Scientist: Let's start with the sequences. The target is ArsD, the trans-acting repressor of an arsenical resistance operon, from Eubacterium; this may be one domain of it.

Target: MKHKNQITIFAPIGAVKETPEALQIAVTIHALKGAGVNIRLVNFTDSPQDYSENIAVEEVLLRDGPDVFPLTIVDGEVFQKKEYPHYGELLAWSAGVPQVL

The binder is a nanobody, numbered sequentially along the chain rather than by an antibody scheme.

Starting binder: QVQLQESGGGLVQAGGSLKLSCTASGLTSNIKLMGWFRQIARKKREFVASIKLSDGSTNYLDSVKGRFIISRDDAKNTLYLQMNSLKPEDTAVYYCAAGHFSILTTYEEVYPYWGQGTQVTVSS

Folding the sequences together gives this model.
């Protein structure tokens, strides 16, 4: 089965903290890339323009404020707010399994 | 890469005026917002003023409205903050900032680029 969908995870945009969740998502993304998933993690200090160029990101930032991050976008659609997804969720979304909730 | 440098800070008596400057280099066409923040000792940085680069629209902290004027010289890539009728409570380090969003202009989180700051001290 192909991993067709592009997944972008937007890290928090304020003061950066190294949390267990932030460390875990890096491990998760490494494993998913090894499985052929089209996935990337962006952070605001390195790539602030990626945030502002994504209309879905700007809309939820306006609606929910900066605490909306981390934010997961799959093919331009918001799939998860405020939490990093788990391995199984990301794998399913990469294969086109419909979003639940 | 965007670099910002403030100047014009100093010591001034209450009721006086200062004009801060922020020289910008490396600005790209996708920079949409510039602003000023200040940090009073041991407090979180506080929004002071912002200007949107597309239309020049401005926003001000209520306590400085009518006393401070943000402006910009596009030819010199320089942002200004004219501070009039200064009060001791305006004493702070003033920071220039720039960002890619044109929304949530009072949230420091939307400004990825910052200067080093310039001290303004207002004596009674």
């Amino acid at each position: 089965m192909k991993h067709k969908n592009q997944i972008t995870i937007f890290a928090p945009i304020g003061a950066v903290k190294e949390t267990p969740e932030a460390l875990q998502i890096a491990v998760t993304i490494h494993a998913l890339k090894g499985a052929g998933v089209n996935i990337r993690l962006v952070n605001f200090t390195d790539s602030p323009q990626d945030y502002s160029e994504n209309i879905a990101v700007e809309e939820v930032l306006l609606r929910d404020g900066p605490d909306v991050f981390p934010l997961t976008i799959v093919d331009g659609e918001v799939f998860q707010k405020k939490e990093y997804p788990h391995y199984g969720e990301l794998l399913a979304w990469s294969a086109g399994v419909p979003q639940v909730l | 890469q965007v670099q910002l440098q403030e100047s014009g800070g100093g010591l001034v008596q209450a009721g006086g005026s200062l004009k801060l400057s922020c020289t910008a280099s490396g600005l790209t066409s996708n920079i949409k917002l510039m602003g000023w923040f200040r940090q009073i000792a041991r407090k979180k940085r506080e929004f002071v003023a912002s200007i949107k680069l597309s239309d020049g629209s401005t926003n001000y902290l209520d306590s400085v409205k009518g006393r401070f004027i943000i402006s910009r010289d596009d030819a010199k890539n320089t942002l200004y903050l004219q501070m009039n009728s200064l009060k001791p409570e305006d004493t702070a380090v003033y920071y220039c900032a720039a960002g890619h969003f044109s929304i949530l202009t009072t949230y420091e989180e939307v400004y990825p680029y910052w200067g080093q700051g310039t001290q303004v001290t207002v004596s009674s």

Where does it sit?

Colleague: On a patch of the target built from helix residues P48, Q49, Y51, S52, E58, L61 and L62, plus loop residues I13, F44, T45, G65 and P66. It is mostly greasy, with polar spots at Q49, S52 and E58. The binder reaches it mainly through CDR3, where F101 touches F44, Y51, S52, E58 and L61. Bear in mind that the structures and the binding changes we discuss are all a model's calculations; nobody has observed them in an experiment.

Scientist: How would H100N/I103T/Y107N, all in CDR3, change the binder's engagement with the target?

Colleague: It is predicted to weaken it greatly, so the starting design remains the running best. There, H100 rests on the target's P48 and Q49, I103 on E58 and L62, and Y107 on P66. The model can't place the replacements reliably. All three are smaller or more polar, which probably costs nonpolar contact, but the mutations can't be separated.

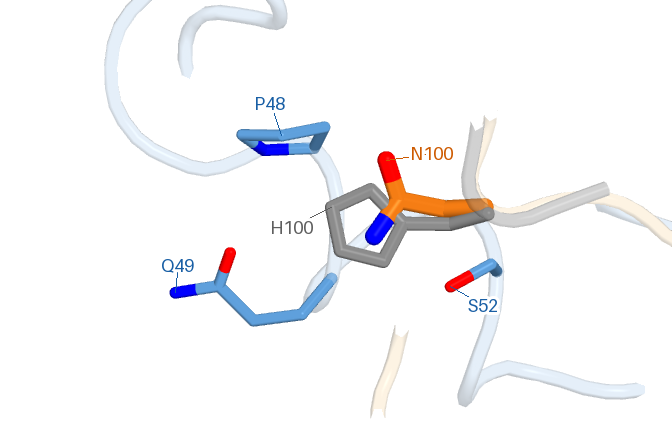
H100N, with the old side chain in gray, the new one in orange and target residues P48, Q49 and S52 in blue. Here and below, any dashes link polar atoms that lie close in one sampled model; the discussion ignores those that don't recur across predictions.

Scientist: When you have a moment, how does N30S/E109Q/V110L compare with the running best in its affinity for the target? N30 is in CDR1, the others in CDR3.

Colleague: It is predicted to outperform it, so all three mutations carry forward. S30 now rests on the target's Q49, which N30 only grazed. Q109 keeps I13 and P66 but gives up G14, and L110 settles on L61. S102 also gains a hydrogen bond to E58. Perhaps leucine's extra bulk suits L61, and losing E109's charge suits a nonpolar spot, though the credit is shared.

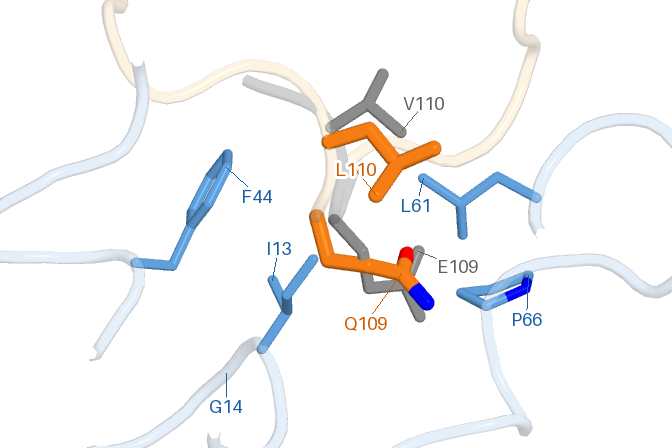
E109Q and V110L, with target residues I13, G14, F44, L61 and P66.

Scientist: What is the expected binding outcome of S102R/P112G, again in CDR3?

Colleague: Probably much diminished binding, so neither is kept. In the running best, S102 hydrogen-bonds to the target's E58 through both its backbone and its side chain, while P112 lies against F44 and P48. The variant has no dependable pose. Arginine could in principle attract E58, but it is far bulkier than serine, and glycine offers no side chain to cover F44. Either change may be to blame.

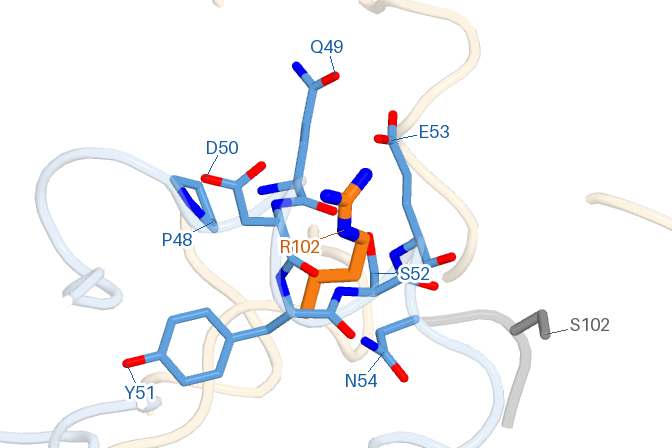
S102R, laid onto the earlier design's pose, with target residues P48, Q49, D50, Y51, S52, E53 and N54.

Scientist: If we swap in L110M/Y113K, does the binder hold onto the target any differently?

Colleague: Yes, the prediction is that it loses hold badly, and the running best stands. L110 covers the target's L61, and Y113 makes only marginal contact with P48. Methionine is also nonpolar and about as large as leucine, so the contacts don't explain the size of the drop. Lysine's charge at 113 may contribute, but nothing isolates it.

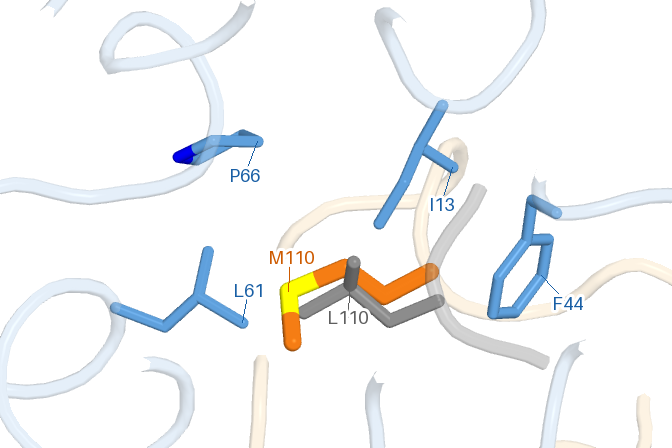
L110M, with target residues I13, F44, L61 and P66.

Scientist: Is the S30T/P112M variant a stronger binder?

Colleague: No, it is predicted to bind about as well, so the running best is unchanged. T30 keeps its contact with the target's Q49 and adds a hydrogen bond there. M112 keeps F44 and P48 and reaches T45. Meanwhile H100 loses Q49, and Q109 loses both I13 and P66. Those gains and losses plausibly cancel.

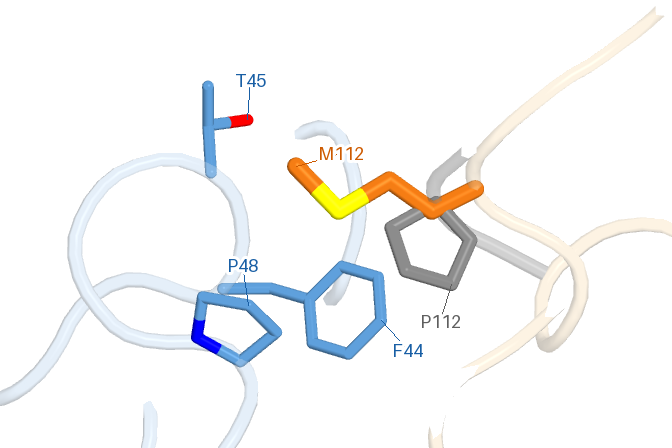
P112M, with target residues F44, T45 and P48.

Scientist: How would S30F/F101L/L110G change engagement?

Colleague: It is predicted to weaken it severely, and nothing carries over. F101 is the broadest contact in the running best, touching the target's F44, Y51, S52, E58 and L61, while L110 covers L61 and S30 meets Q49. None of the new side chains is placed with confidence. Leucine lacks phenylalanine's aromatic ring and glycine has no side chain, so lost nonpolar cover is a fair guess, with S30F a possible third culprit.

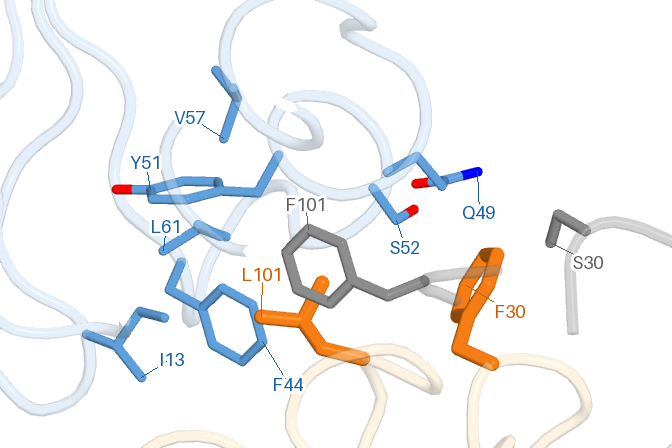
F101L and S30F, with target residues I13, F44, Q49, Y51, S52, V57 and L61.

Scientist: And Y107F/P112E? How does that compare with the running best in affinity?

Colleague: It falls far short in the predictions, so both are dropped. Y107 sits on the target's G65 and P66, and P112 on F44 and P48. Y107F removes only a hydroxyl, whereas P112E puts an acidic group beside nonpolar residues. That makes P112E the likelier problem, but the pair doesn't prove it.

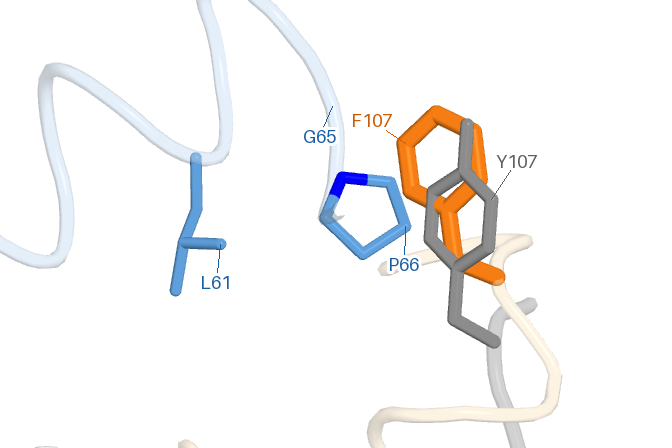
Y107F, with target residues L61, G65 and P66.

Scientist: What is the expected outcome of H100S/Q109Y?

Colleague: Probably much poorer binding, and the running best stays put. H100 covers the target's P48 and Q49, and serine is too small to cover as much. Q109 touches I13 and P66, where tyrosine's bulk may not fit. The model finds no trustworthy position for either, so the blame can't be divided.

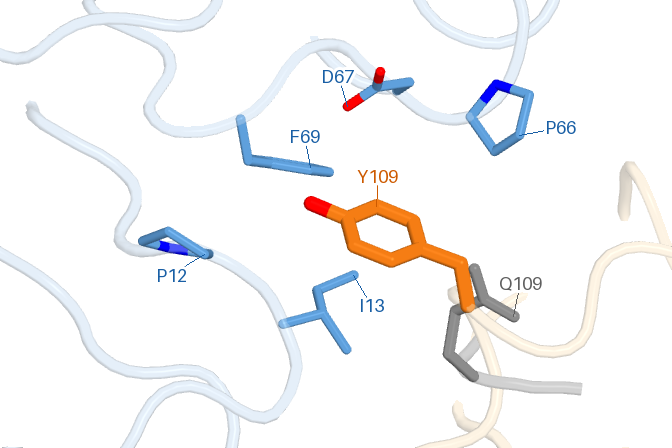
Q109Y, with target residues P12, I13, P66, D67 and F69.

Scientist: If we swap in F101L/I103L/P112E, is the hold any different?

Colleague: Yes, it is predicted to be far weaker, so all three are discarded. F101 loses its ring, and with it perhaps the broad contact running from the target's F44 to L61. I103, which now meets only L62, changes to a side chain of the same size and greasiness, so it looks the least suspect. P112E again brings acid to F44 and P48.

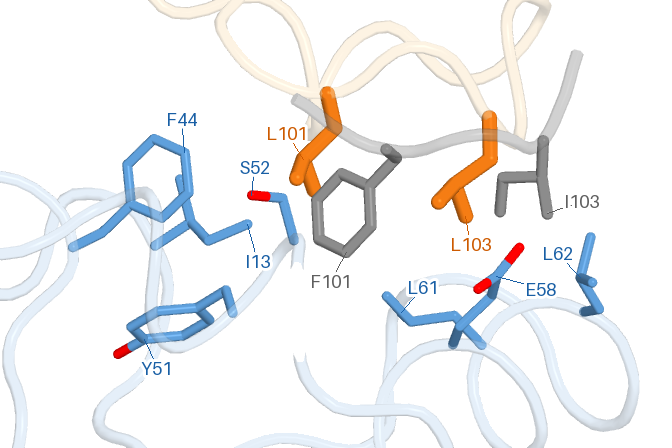
F101L and I103L, with target residues I13, F44, Y51, S52, E58, L61 and L62.

Scientist: Is F101L/Y107F/P112I a stronger binder, now that 112 stays nonpolar?

Colleague: No, it is predicted to be a much weaker one, and the running best holds. With no acid at 112, the failure has to come from something else. F101L is a reasonable suspect, since F101 makes the widest contact with the target, but Y107F and P112I change at the same time.

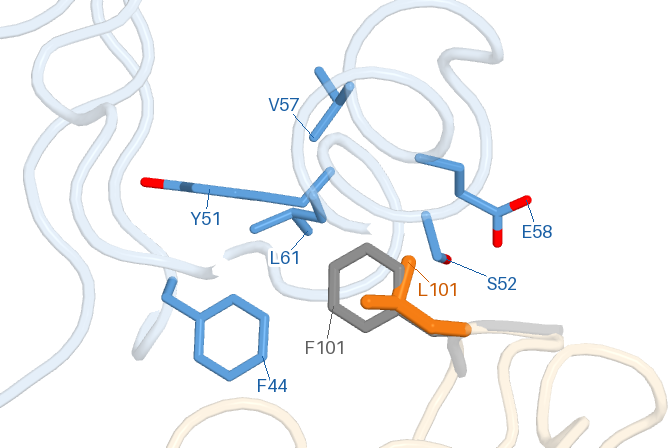
F101L, laid onto the earlier design's pose, with target residues F44, Y51, S52, V57, E58 and L61.

Scientist: How would S102L/I103F/Y113F change engagement?

Colleague: It is predicted to weaken it greatly, so none is adopted. S102's hydrogen bonds to the target's E58 are at stake, and leucine's side chain can't make one. I103 sits on L62, where phenylalanine may be too large. Y113 only grazes P48, so Y113F seems a less likely cause, though that is a guess.

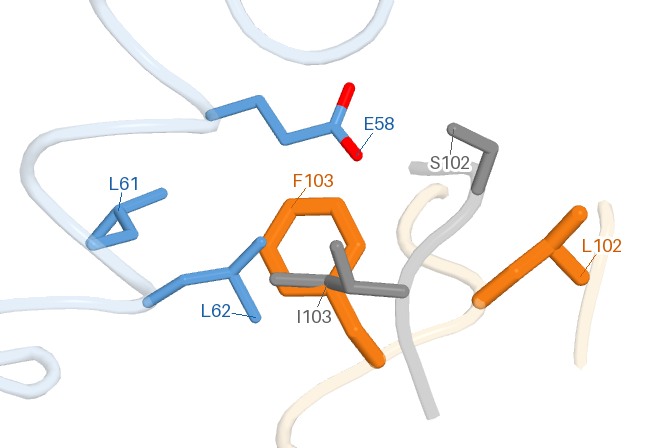
I103F and S102L, with target residues E58, L61 and L62.

Scientist: How does S30D/L110S compare with the running best?

Colleague: It is predicted to fall far short, and the running best remains. L110 covers the target's L61, and serine is both smaller and polar, a poor trade against a leucine. S30 meets Q49, where aspartate adds a negative charge. Neither new residue has a settled pose, so both stay under suspicion.

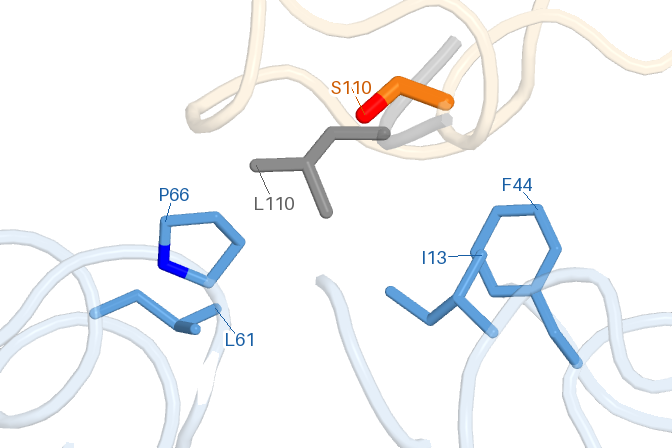
L110S, with target residues I13, F44, L61 and P66.

Scientist: What about F101W/Y107G/P112W? That keeps an aromatic at 101.

Colleague: Probably much diminished binding, so it isn't kept. Tryptophan is larger than phenylalanine and may not fit among the target's F44, Y51, S52, E58 and L61. Y107G strips away the side chain resting on G65 and P66, and P112W adds great bulk by F44 and P48. Any of the three could be responsible.

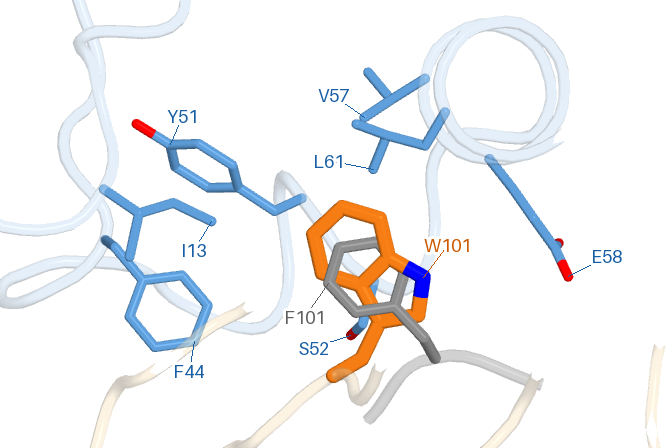
F101W, with target residues I13, F44, Y51, S52, V57, E58 and L61.

Scientist: If we swap in F101T/Y107R/Q109R, does the binder hold on differently?

Colleague: Yes, it is predicted to lose hold badly, and the running best stands. Threonine is small and has no ring to replace F101's. The two arginines put positive charges where Y107 and Q109 meet the target's P66, a residue that offers no charge in return. The trio can't be untangled further.

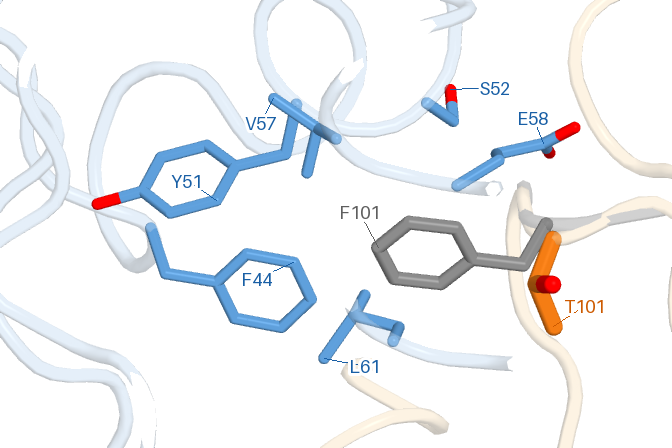
F101T, laid onto the earlier design's pose, with target residues F44, Y51, S52, V57, E58 and L61.

Scientist: Is S30Y/L110Q a stronger binder?

Colleague: No, it is predicted to be a far weaker one, so neither is taken up. Glutamine is about as long as leucine but polar, which suits the target's L61 poorly. Tyrosine at 30 is much larger than the serine that meets Q49. Either could unsettle the pose.

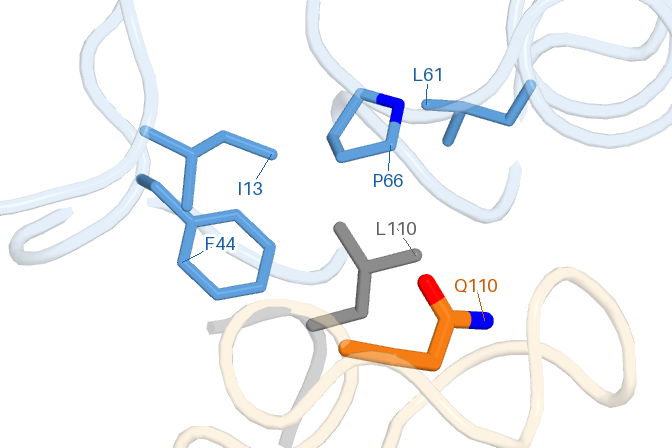
L110Q, laid onto the earlier design's pose, with target residues I13, F44, L61 and P66.

Scientist: How would H100W/Y107W change engagement?

Colleague: It is predicted to weaken it greatly, with no change to the running best. Both residues already contact the target, H100 at P48 and Q49 and Y107 at G65 and P66. Tryptophan is larger than either, so crowding is the natural inference, at one site or both.

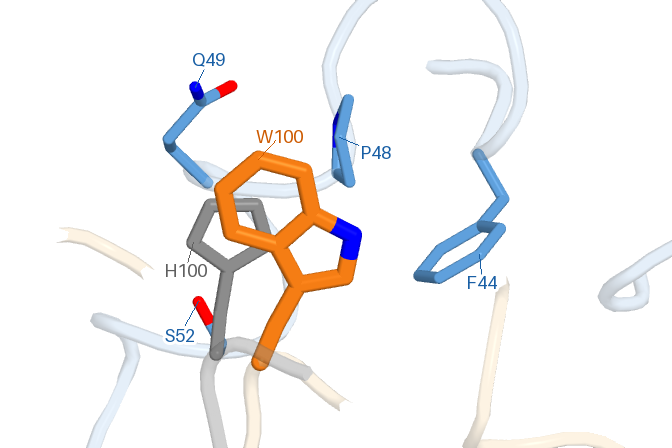
H100W, with target residues F44, P48, Q49 and S52.

Scientist: How does T28S/P112R compare in affinity? T28 is in CDR1.

Colleague: It is predicted to outperform the running best by a wide margin, so both mutations carry forward. R112 keeps P112's contacts with the target's F44 and P48, adds T45, and its side chain hydrogen-bonds to T45's backbone. L104 also gains L61. There is a price: S102 loses its hydrogen bonds to E58, and F101 no longer touches E58. Position 28 has no steady contact before or after, so R112 is the likelier source of the gain.

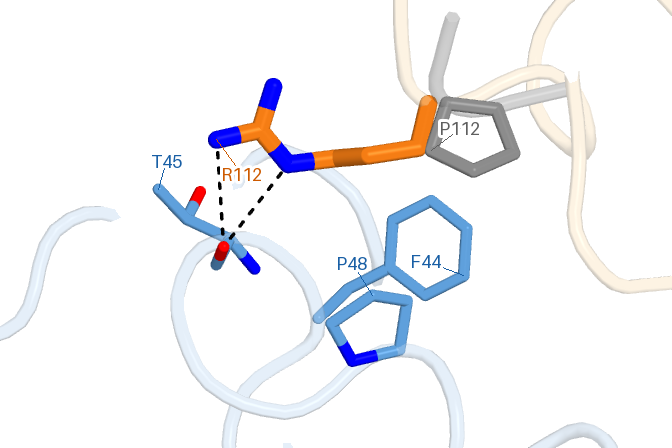
P112R, with target residues F44, T45 and P48.

Scientist: What is the expected outcome of T105V/E108A, both in CDR3?

Colleague: Probably improved binding, so these two are kept as well. The contacts don't explain it. Neither position steadily touches the target before or after, and F101 even loses F44. Removing E108's charge might matter indirectly, but that is speculation.

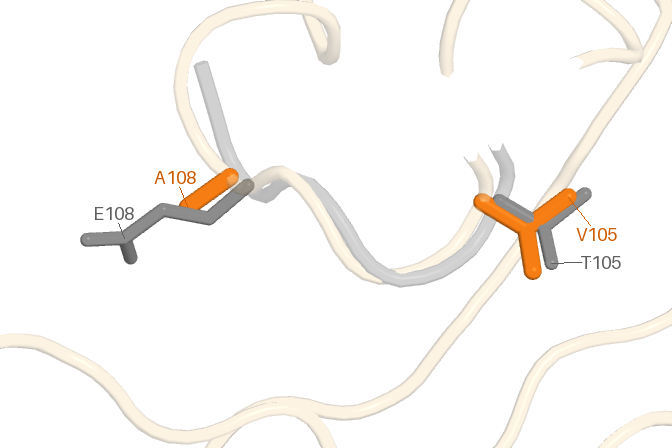
T105V and E108A, with no target residue close enough to be drawn.

Scientist: If we swap in H100Y/R112L, does the hold change?

Colleague: Yes, it is predicted to loosen, though the pose survives, and the running best stays. Y100 keeps the target's P48 and Q49. L112 keeps F44, T45 and P48 but loses the hydrogen bond to T45's backbone, which leucine's side chain can't make. F101 regains F44, which evidently isn't enough. The lost bond is the likeliest reason, though H100Y isn't cleared.

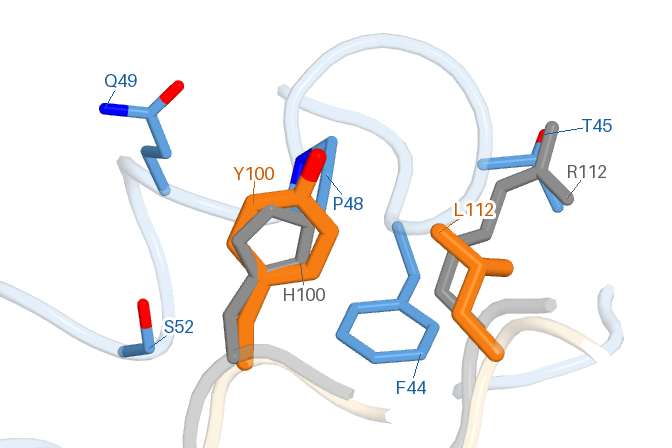
R112L and H100Y, with target residues F44, T45, P48 and Q49, and S52.

Scientist: So which design finishes on top?

Colleague: The T105V/E108A variant, which also carries T28S, N30S, E109Q, V110L and P112R. It is predicted to bind far better than the starting design.

Final binder: QVQLQESGGGLVQAGGSLKLSCTASGLSSSIKLMGWFRQIARKKREFVASIKLSDGSTNYLDSVKGRFIISRDDAKNTLYLQMNSLKPEDTAVYYCAAGHFSILVTYAQLYRYWGQGTQVTVSS

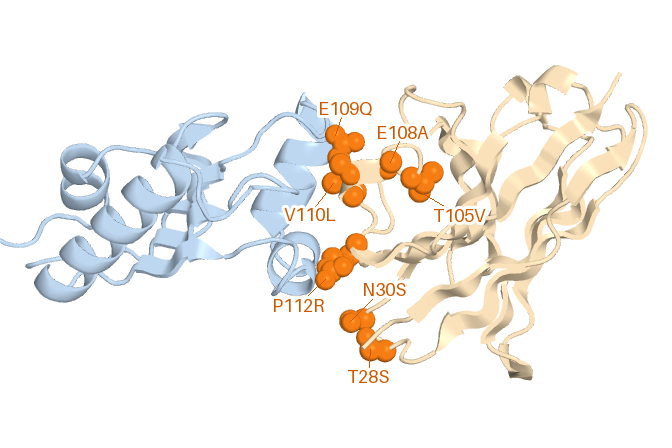
The whole final complex, target in pale blue and binder in pale orange, with the side chains that differ from the start as orange spheres.

Scientist: What does this target want from a binder, then?

Colleague: The predictions favor a CDR3 that covers the greasy patch with well-sized side chains. Keep F101 on Y51, S52 and L61; leucine, threonine and tryptophan all appear only in failing variants. Keep I103 by E58 and L62, L104 by L61 and G65, and Y107 on P66. At 100, histidine serves P48 and Q49, while asparagine, serine and tryptophan all sit in variants that fail badly.

At 112, favor a side chain that covers F44 and P48 and also hydrogen-bonds to T45's backbone, as arginine does. Methionine roughly matches proline there, and glutamate appears only in failures. At 110, leucine is the safest choice, since methionine, glycine, serine and glutamine all turn up in poor variants. At 109, neutral glutamine looks better than tyrosine or arginine. At 30, a small polar residue such as serine or threonine suits Q49.

Avoid bulk at S102, even though its bonds to E58 prove dispensable in the predictions. And keep some doubt throughout: every variant changes at least two positions, so these are leanings, not isolated effects.